The target is an ABM domain-containing protein from Bacillota.

Target sequence: MKDDFGGYKMTLTIHVYYKGDGDSAIKFAREMLDSGLVEEIRNQKGNLKYEYFLPIEKEGTILLIDQWINQEALDEHHQSKTMQKILDLRKKYHLQMQVERYIEDDSGMPESDKSFIDTGN

Starting nanobody, numbered sequentially along its chain: QVQLVETGGGLVQPGGSLRLSCTASGFTSSFRAMTWYRQAPGKQRELVAVIATRNGFTNYTDSVRGRFTISRDNTKNMVYLQMNSLKPEDTAVYYCNVNFNSSWGQGTQVTVSS

Computed backbone of the complex, before any changes:
Amino acid sequence: MKDDFGGYKMTLTIHVYYKGDGDSAIKFAREMLDSGLVEEIRNQKGNLKYEYFLPIEKEGTILLIDQWINQEALDEHHQSKTMQKILDLRKKYHLQMQVERYIEDDSGMPESDKSFIDTGN
Amino acid sequence: QVQLVETGGGLVQPGGSLRLSCTASGFTSSFRAMTWYRQAPGKQRELVAVIATRNGFTNYTDSVRGRFTISRDNTKNMVYLQMNSLKPEDTAVYYCNVNFNSSWGQGTQVTVSS
């Protein structure tokens, strides 16, 4: 669905929280990596990021940060054979999901925020 | 440390063309996305173009679609913006970025004036 005030936004970021019994979500993420599916997704048209994280305060939960150049690229991903393999793995591990959708700030990081970022040198 | 250097700006007449270049240095990780932004006087910076580096797929803001082309050099950390059919409203300082990073270069001025 289009943004009624700005039309299409250029890029999308999706947060997917996966949870299952015990360490099922962690095993799912490991299999996604070991099987080469993550690399396959990163090579799909318009993928800008596909990376798994362990939330420190939520045991047994995995966060995926999934970023696409536009909705069309994400729609094509959803229709791909790769997506079918992902769906099969979700079933195998009996995962529950919570999904959050974000649009990028088209202005980029303000110069004023730079002073709060430690570069290490 | 990230260093971004934009070049290729200048003064052109409406309908003219310019090609901007950006060199990124200090990165050792893969670049997933490369971008161009612009900032006109008195306005917020706006994202103009994005390229997904692995497969070269691109996207553009509506005001430049069909006129601007973002591209990259696969052998170097360089990104380009070919700007055709330039209009006075394209007048701005143009900035490149990688992975939507916090680091910015000095930008390159593009002025479209009759």
């Amino acid at each position: 669905m289009k943004d009624d005030f700005g039309g299409y936004k250029m890029t999308l970021t999706i947060h997917v929280y996966y949870k299952g019994d015990g360490d099922s979500a962690i095993k799912f993420a490991r299999e996604m990596l070991d099987s080469g599916l993550v690399e396959e997704i990163r090579n799909q048209k318009g993928n800008l990021k596909y990376e798994y994280f362990l939330p420190i305060e939520k045991e047994g939960t995995i966060l995926l940060i999934d970023q696409w150049i536009n909705q069309e690229a994400l729609d094509e991903h959803h229709q791909s054979k790769t997506m079918q393999k992902i769906l099969d793995l979700r079933k195998k591990y009996h995962l529950q999901m919570q999904v959050e959708r974000y649009i990028e700030d088209d202005s980029g990081m303000p110069e004023s925020d730079k002073s709060f970022i430690d570069t290490g040198n | 440390q990230v260093q971004l250097v934009e070049t290729g700006g200048g003064l052109v007449q409406p309908g003219g063309s310019l090609r901007l270049s950006c060199t990124a240095s200090g990165f050792t990780s893969s670049f997933r996305a490369m971008t161009w932004y612009r900032q006109a006087p008195g306005k917020q910076r706006e994202l103009v173009a994005v390229i997904a580096t692995r497969n070269g797929f691109t996207n553009y803001t509506d005001s430049v679609r069909g006129r601007f082309t973002i591209s990259r050099d696969n052998t170097k950390n360089m990104v380009y913006l070919q700007m055709n059919s330039l209009k006075p409203e394209d007048t701005a300082v143009y900035y490149c970025n990688v992975n939507f990073n916090s680091s910015w270069g000095q930008g390159t001025q593009v002025t479209v004036s009759s």

All structures and binding effects here come from computation, not from measurement.

## Mutant 1

What happens when the starting nanobody's CDR2 residue Asn55 changes to Gln?

Prediction: Computed binding goes up. Asn55 hydrogen-bonds to the backbone of target Asn43 and Gln44 and rests against Lys45. Gln55 bonds to the backbone of target Arg42, Gln44, Gly46 and Asn47, where a helix gives way to a loop. The extra methylene probably lets the amide reach more of this backbone. This mutant becomes the incumbent, the best design so far.

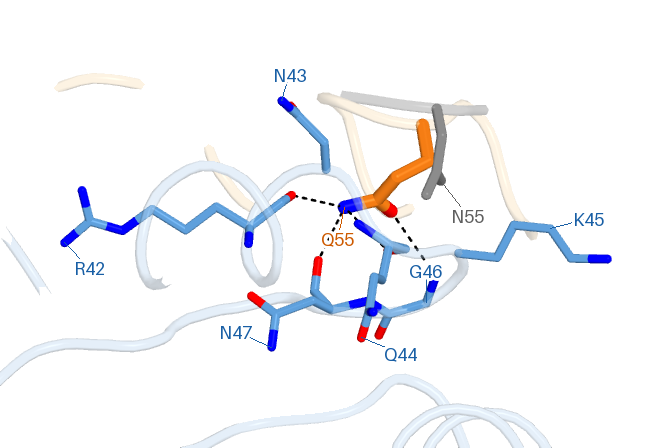
Asn55 to Gln beside target Arg42 through Asn47, with the old side chain gray, the new one orange and target residues blue. These views use one predicted model apiece and draw its polar contacts as dashes; the discussion ignores those that don't recur across predictions.

## Mutant 2

How does the binder fare with Ile51 to Glu and Arg54 to Asn, both in CDR2?

Prediction: It underperforms badly in silico, with no reliable docked structure. In the incumbent, Ile51 only grazes target Leu48, while Arg54 forms a salt bridge with target Glu39, lies against Arg42 and hydrogen-bonds to Asn43. Neutral Asn cannot make that salt bridge, and Glu puts a charge in a hydrophobic residue's place. Either could be responsible, and neither is kept.

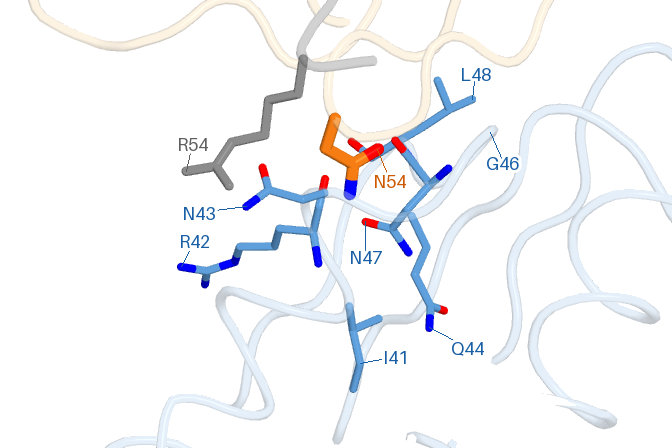
Arg54 to Asn, overlaid on the earlier pose near target Arg42, Asn43 and Gln44.

## Mutant 3

What is the effect of Val50 to Ile in CDR2?

Prediction: Computed binding stays about level. Val50 touches target Met10 and Ile69, whereas Ile50 touches only Ile69. Binder Asn59 also loses its contact with Met10 and its hydrogen bonds to the backbone of both residues. These losses do not explain the even result, and the incumbent stands.

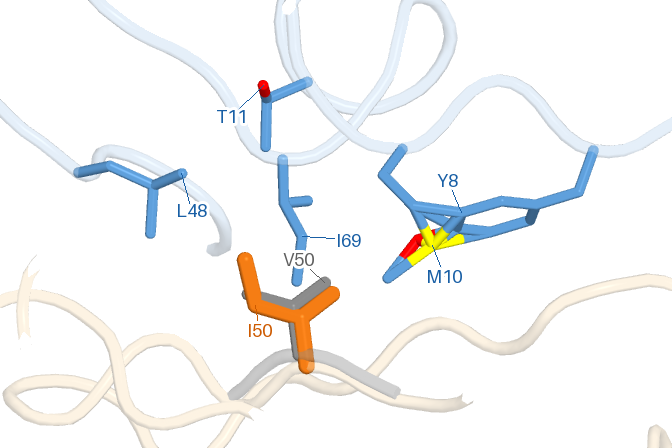
Val50 to Ile near target Met10 and Ile69.

## Mutant 4

What follows from pairing Ala33 to Ser in CDR1 with Arg54 to Lys in CDR2?

Prediction: The modelled interaction gets weaker. Binder residue 33 skims target Leu48 either way, and Lys54 preserves the salt bridge to target Glu39 and the hydrogen bond to Asn43. Arginine's broad guanidinium may suit the helix better, or serine may be too polar, but the contacts do not settle it. Both mutations are dropped.

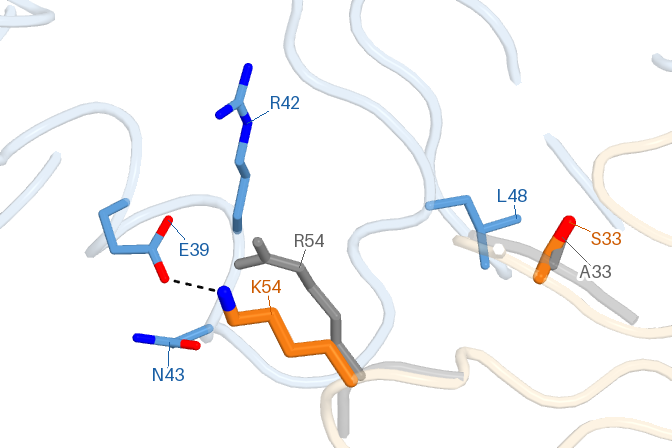
Arg54 to Lys and Ala33 to Ser, with target Glu39, Arg42, Asn43 and Leu48.

## Mutant 5

How do Val50 to Ile and Phe57 to Ala in CDR2 work alongside Asn101 to Gly in CDR3?

Prediction: The mutant outperforms the incumbent in silico. Ile50 retains valine's contacts with target Met10 and Ile69. Phe57 covers target Lys45, Gly46 and Ile69, but Ala57 meets only Lys45, and Gly101 gives up a faint contact with target Met109. Elsewhere, binder Arg45 gains a salt bridge to target Glu111, binder Phe100 gains contact with target Thr11, and binder Ala52 leaves target Gly46.

The smaller side chains may let the binder settle differently. Ile50 alone made little difference, but no single mutation can be credited. All three carry forward.

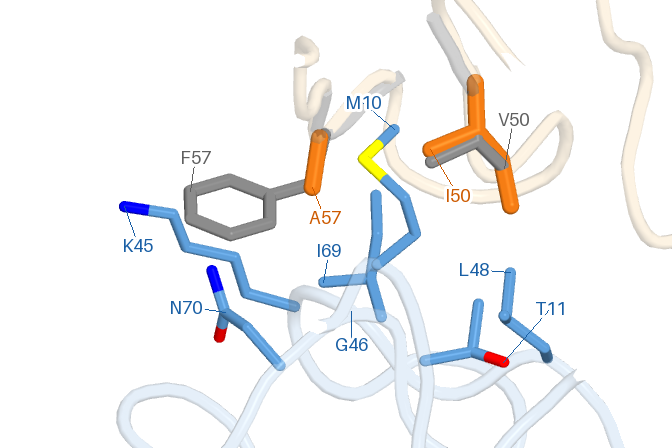
Val50 to Ile and Phe57 to Ala, with target Met10, Lys45, Gly46 and Ile69.

## Mutant 6

Does Thr58 to Met in CDR2 alter the interaction?

Prediction: The modelled interaction is essentially unchanged. Both side chains merely brush target Ile69, so the longer, more hydrophobic methionine apparently finds nothing further to cover. Thr58 stays.

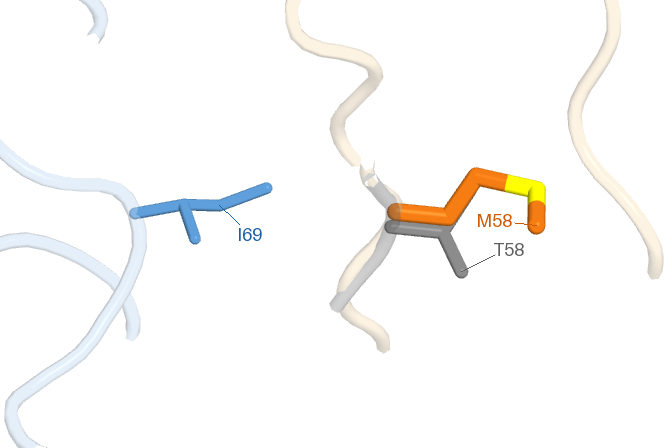
Thr58 to Met beside target Ile69.

## Mutant 7

What comes of Arg32 to Gln in CDR1?

Prediction: The mutant roughly ties with the incumbent in silico. Arg32 hydrogen-bonds to the backbone of target Leu48 and lies along Leu48 and Lys49, close to the lysine's positive charge. Gln32 keeps only the packing against Leu48. Relief from charge repulsion may offset the lost contacts. Arg32 remains.

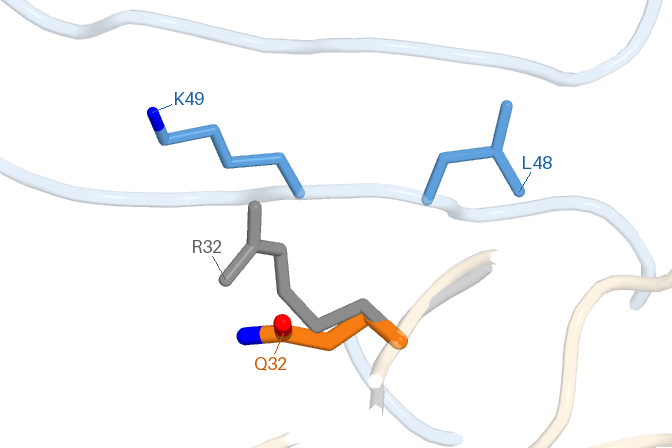
Arg32 to Gln beside target Leu48 and Lys49.

## Mutant 8

What does Phe100 to Tyr in CDR3 do?

Prediction: Computed binding goes down. Phe100 nestles among target Thr11, Leu48, Gln67 and Glu104. Tyr100 adds a hydrogen bond to Thr11 but loses the other neighbors. Accommodating the hydroxyl probably shifts the ring, costing more in packing than the bond repays. Phe100 is retained.

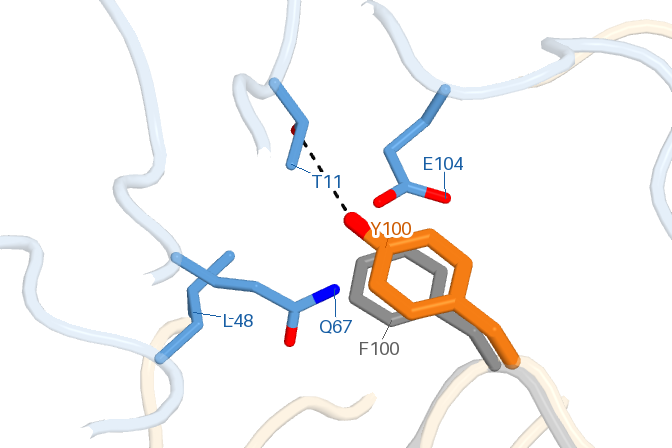
Phe100 to Tyr among target Thr11, Leu48, Gln67 and Glu104.

## Mutant 9

What if CDR2 takes both Ile50 to Leu and Arg54 to Met?

Prediction: The modelled interaction gets far weaker, and the binder's placement becomes uncertain. Leucine branches differently from Ile50 and may fit less well against target Met10 and Ile69. Methionine cannot reproduce Arg54's salt bridge to target Glu39. As in mutant 2, losing that charge is a plausible cause, though a second mutation again clouds the picture. The incumbent is unchanged.

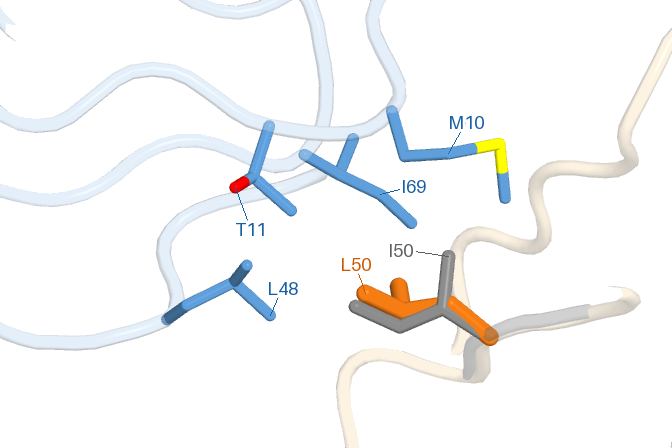
Ile50 to Leu, overlaid on the earlier pose near target Met10 and Ile69.

## Mutant 10

How does Ser102 to Asn in CDR3 compare with the incumbent?

Prediction: Computed binding hardly moves. Ser102 sits against target Met109, and Asn102 also reaches Ile117. A polar amide probably gains little from touching another hydrophobic side chain. The mutation is not adopted.

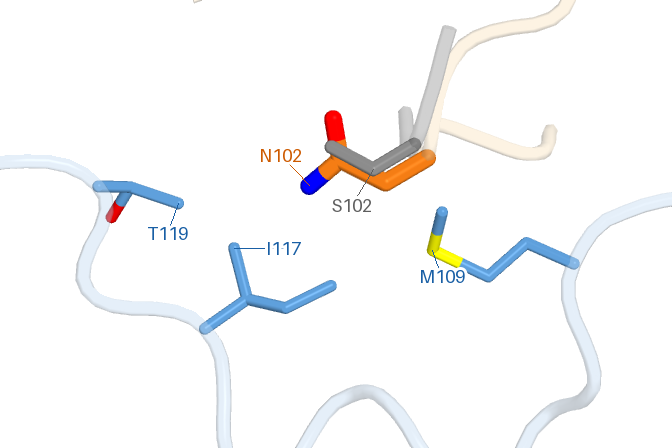
Ser102 to Asn near target Met109, Ile117 and Thr119.

## Mutant 11

What results from Ile50 to Val, Thr53 to Ile and Gln55 to Glu, all in CDR2?

Prediction: Computed binding goes down sharply. Val50 keeps target Ile69 but loses Met10, and binder residue 53 has no stable contact in either form. Glu55 retains the hydrogen bond to the backbone of target Gly46 but loses those to Arg42, Gln44 and Asn47.

Unlike an amide, a carboxylate cannot donate hydrogen bonds to backbone carbonyls. That makes Glu55 a likely cause, although it is not tested alone. All three mutations are discarded.

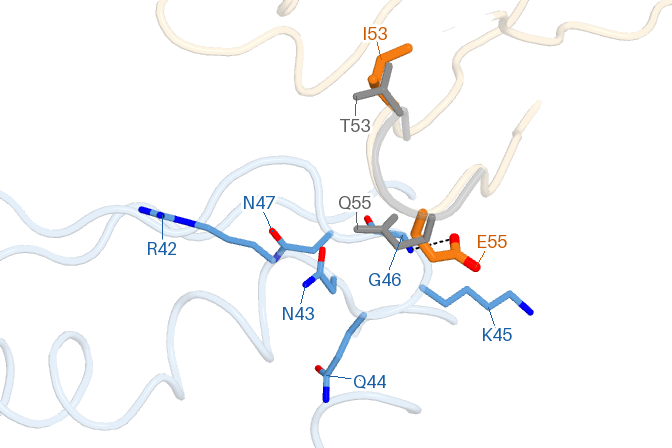
Gln55 to Glu and Thr53 to Ile, with target Arg42 through Asn47.

## Mutant 12

What about Gln55 to Asp in CDR2, on its own?

Prediction: This mutant underperforms in silico. Of glutamine's network, Asp55 keeps only the contact with target Lys45 and the bond to the Gly46 backbone. It is shorter and lacks a donor, so the four residues tried here suggest that both reach and an amide matter. Gln55 stays.

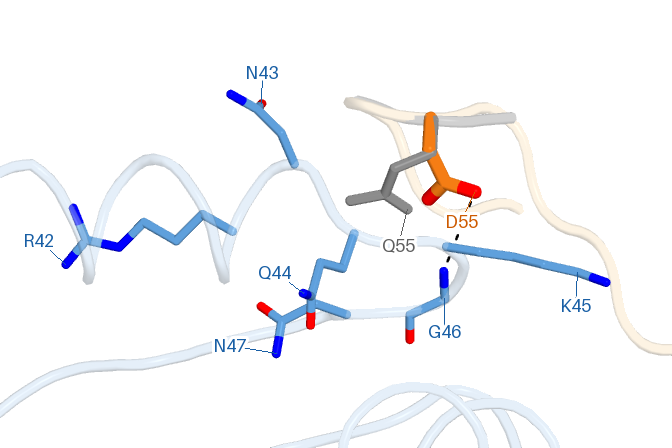
Gln55 to Asp beside target Arg42 through Asn47.

## Mutant 13

How does the interface respond to Asn59 to Asp in CDR2?

Prediction: The modelled interaction gets stronger. Asn59 hydrogen-bonds to the backbone of target Met10 and Ile69. Asp59 still lies against both but bonds instead to target Tyr8 and Asn70, whose side chains offer donors that plausibly suit a carboxylate. The gain comes even though binder Arg45 loses its salt bridge to target Glu111 and binder Ile50 loses touch with target Met10. Asp59 joins the incumbent.

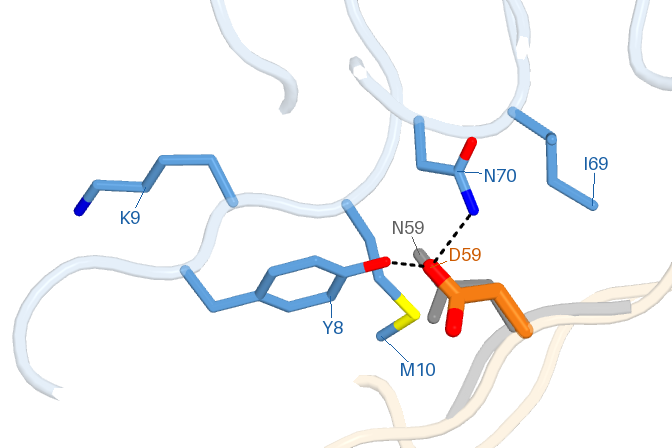
Asn59 to Asp among target Tyr8, Met10, Ile69 and Asn70.

## Mutant 14

What happens with Ala33 to Leu in CDR1 plus Thr53 to Val in CDR2?

Prediction: Computed binding goes up. Ala33 scarcely reaches target Leu48, whereas Leu33 rests against it, and binder Phe100 gives up its own contact there. Binder residue 53 still has no lasting target contact, while framework Asp62 now meets target Tyr8. The pairing of two leucines is an attractive explanation, but Val53 could contribute indirectly. Both mutations enter the incumbent.

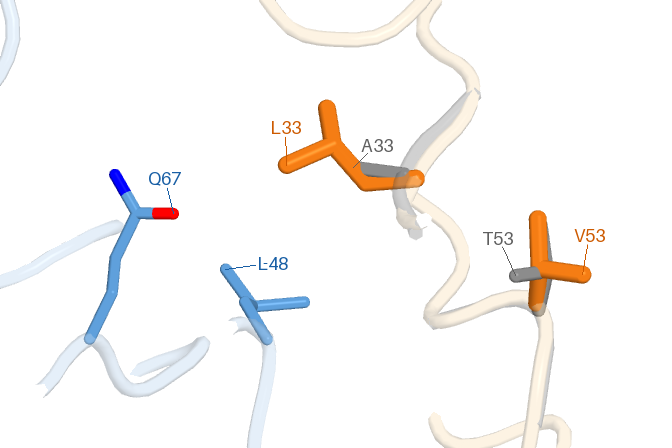
Ala33 to Leu and Thr53 to Val, with target Leu48 and Gln67.

## Mutant 15

How does Arg32 to His in CDR1 fare?

Prediction: The modelled interaction gets weaker. In this incumbent, Arg32 hydrogen-bonds to target Gln67 as well as the Leu48 backbone, and lies against Lys49. His32 only grazes Leu48, and binder Asp62 loses contact with target Tyr8. The short, rigid ring probably cannot follow the strand as arginine does, or keep the packing that glutamine did in an earlier background. Arg32 is kept.

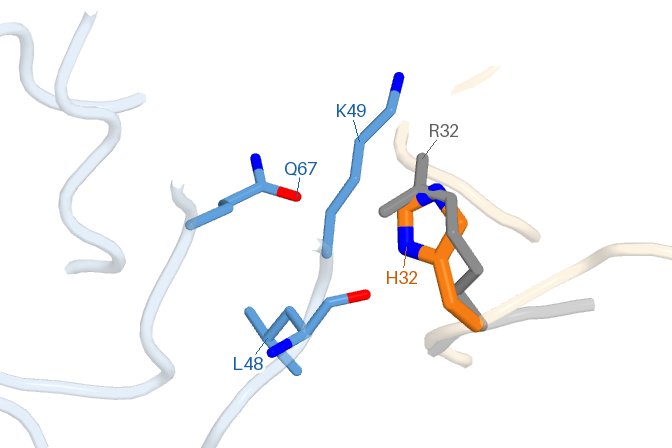
Arg32 to His near target Leu48, Lys49 and Gln67.

## Mutant 16

What is the result of Ile50 to Ala in CDR2?

Prediction: The mutant underperforms in silico. Both residues touch target Ile69, and binder Arg54 is no longer close to the like charge of target Arg42, so the contacts do not explain the decline. A methyl group may simply bury less hydrophobic surface than valine or isoleucine. Ile50 remains.

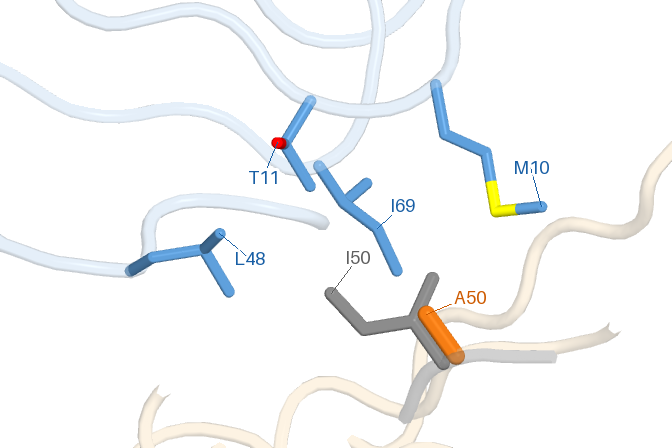
Ile50 to Ala near target Met10 and Ile69.

## The best design

Mutant 14 is the best overall, outperforming the starting nanobody in silico by a wide margin, with a confidently predicted interface. It carries Ala33 to Leu, Val50 to Ile, Thr53 to Val, Asn55 to Gln, Phe57 to Ala, Asn59 to Asp and Asn101 to Gly.

Final sequence: QVQLVETGGGLVQPGGSLRLSCTASGFTSSFRLMTWYRQAPGKQRELVAIIAVRQGATDYTDSVRGRFTISRDNTKNMVYLQMNSLKPEDTAVYYCNVNFGSSWGQGTQVTVSS

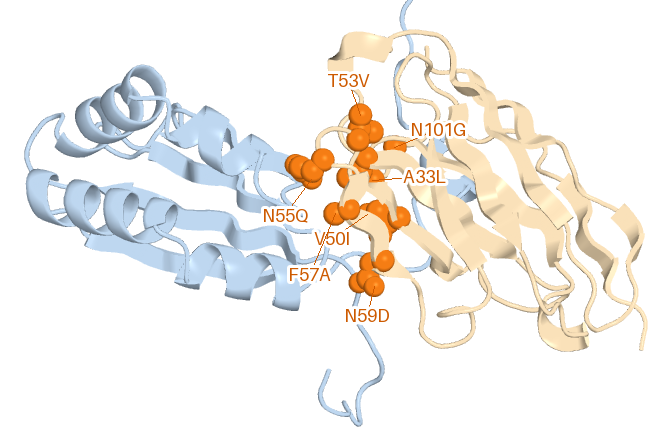
The whole final complex, with the target pale blue, the binder pale orange and side chains that differ from the start as orange spheres.

## What this target wants

The predictions favor a CDR2 with well-matched polar groups: Gln55 for the target backbone from Arg42 to Asn47, Asp59 for target Tyr8 and Asn70, and Arg54 for target Glu39 and Asn43. The case for Arg54 is less direct, since it was only replaced alongside other mutations.

For packing, they favor a branched hydrophobic residue, Ile or Val, at binder position 50 against target Ile69, and Phe100 against target Thr11 and Glu104. Leu33 against target Leu48 and a small Ala57 belong to successful combinations, while Arg32 supplies hydrogen bonds to target Leu48 and Gln67. Framework residues Tyr37, Arg45, Leu47 and Trp104 hold the target loop from Asp106 to Met109, though none was varied.

The predictions argue against acids at binder position 55, His at 32, Ala at 50 and Tyr at 100, and more tentatively against replacing Arg54. The larger side chains tried at 58 and 102 bring no clear computed gain.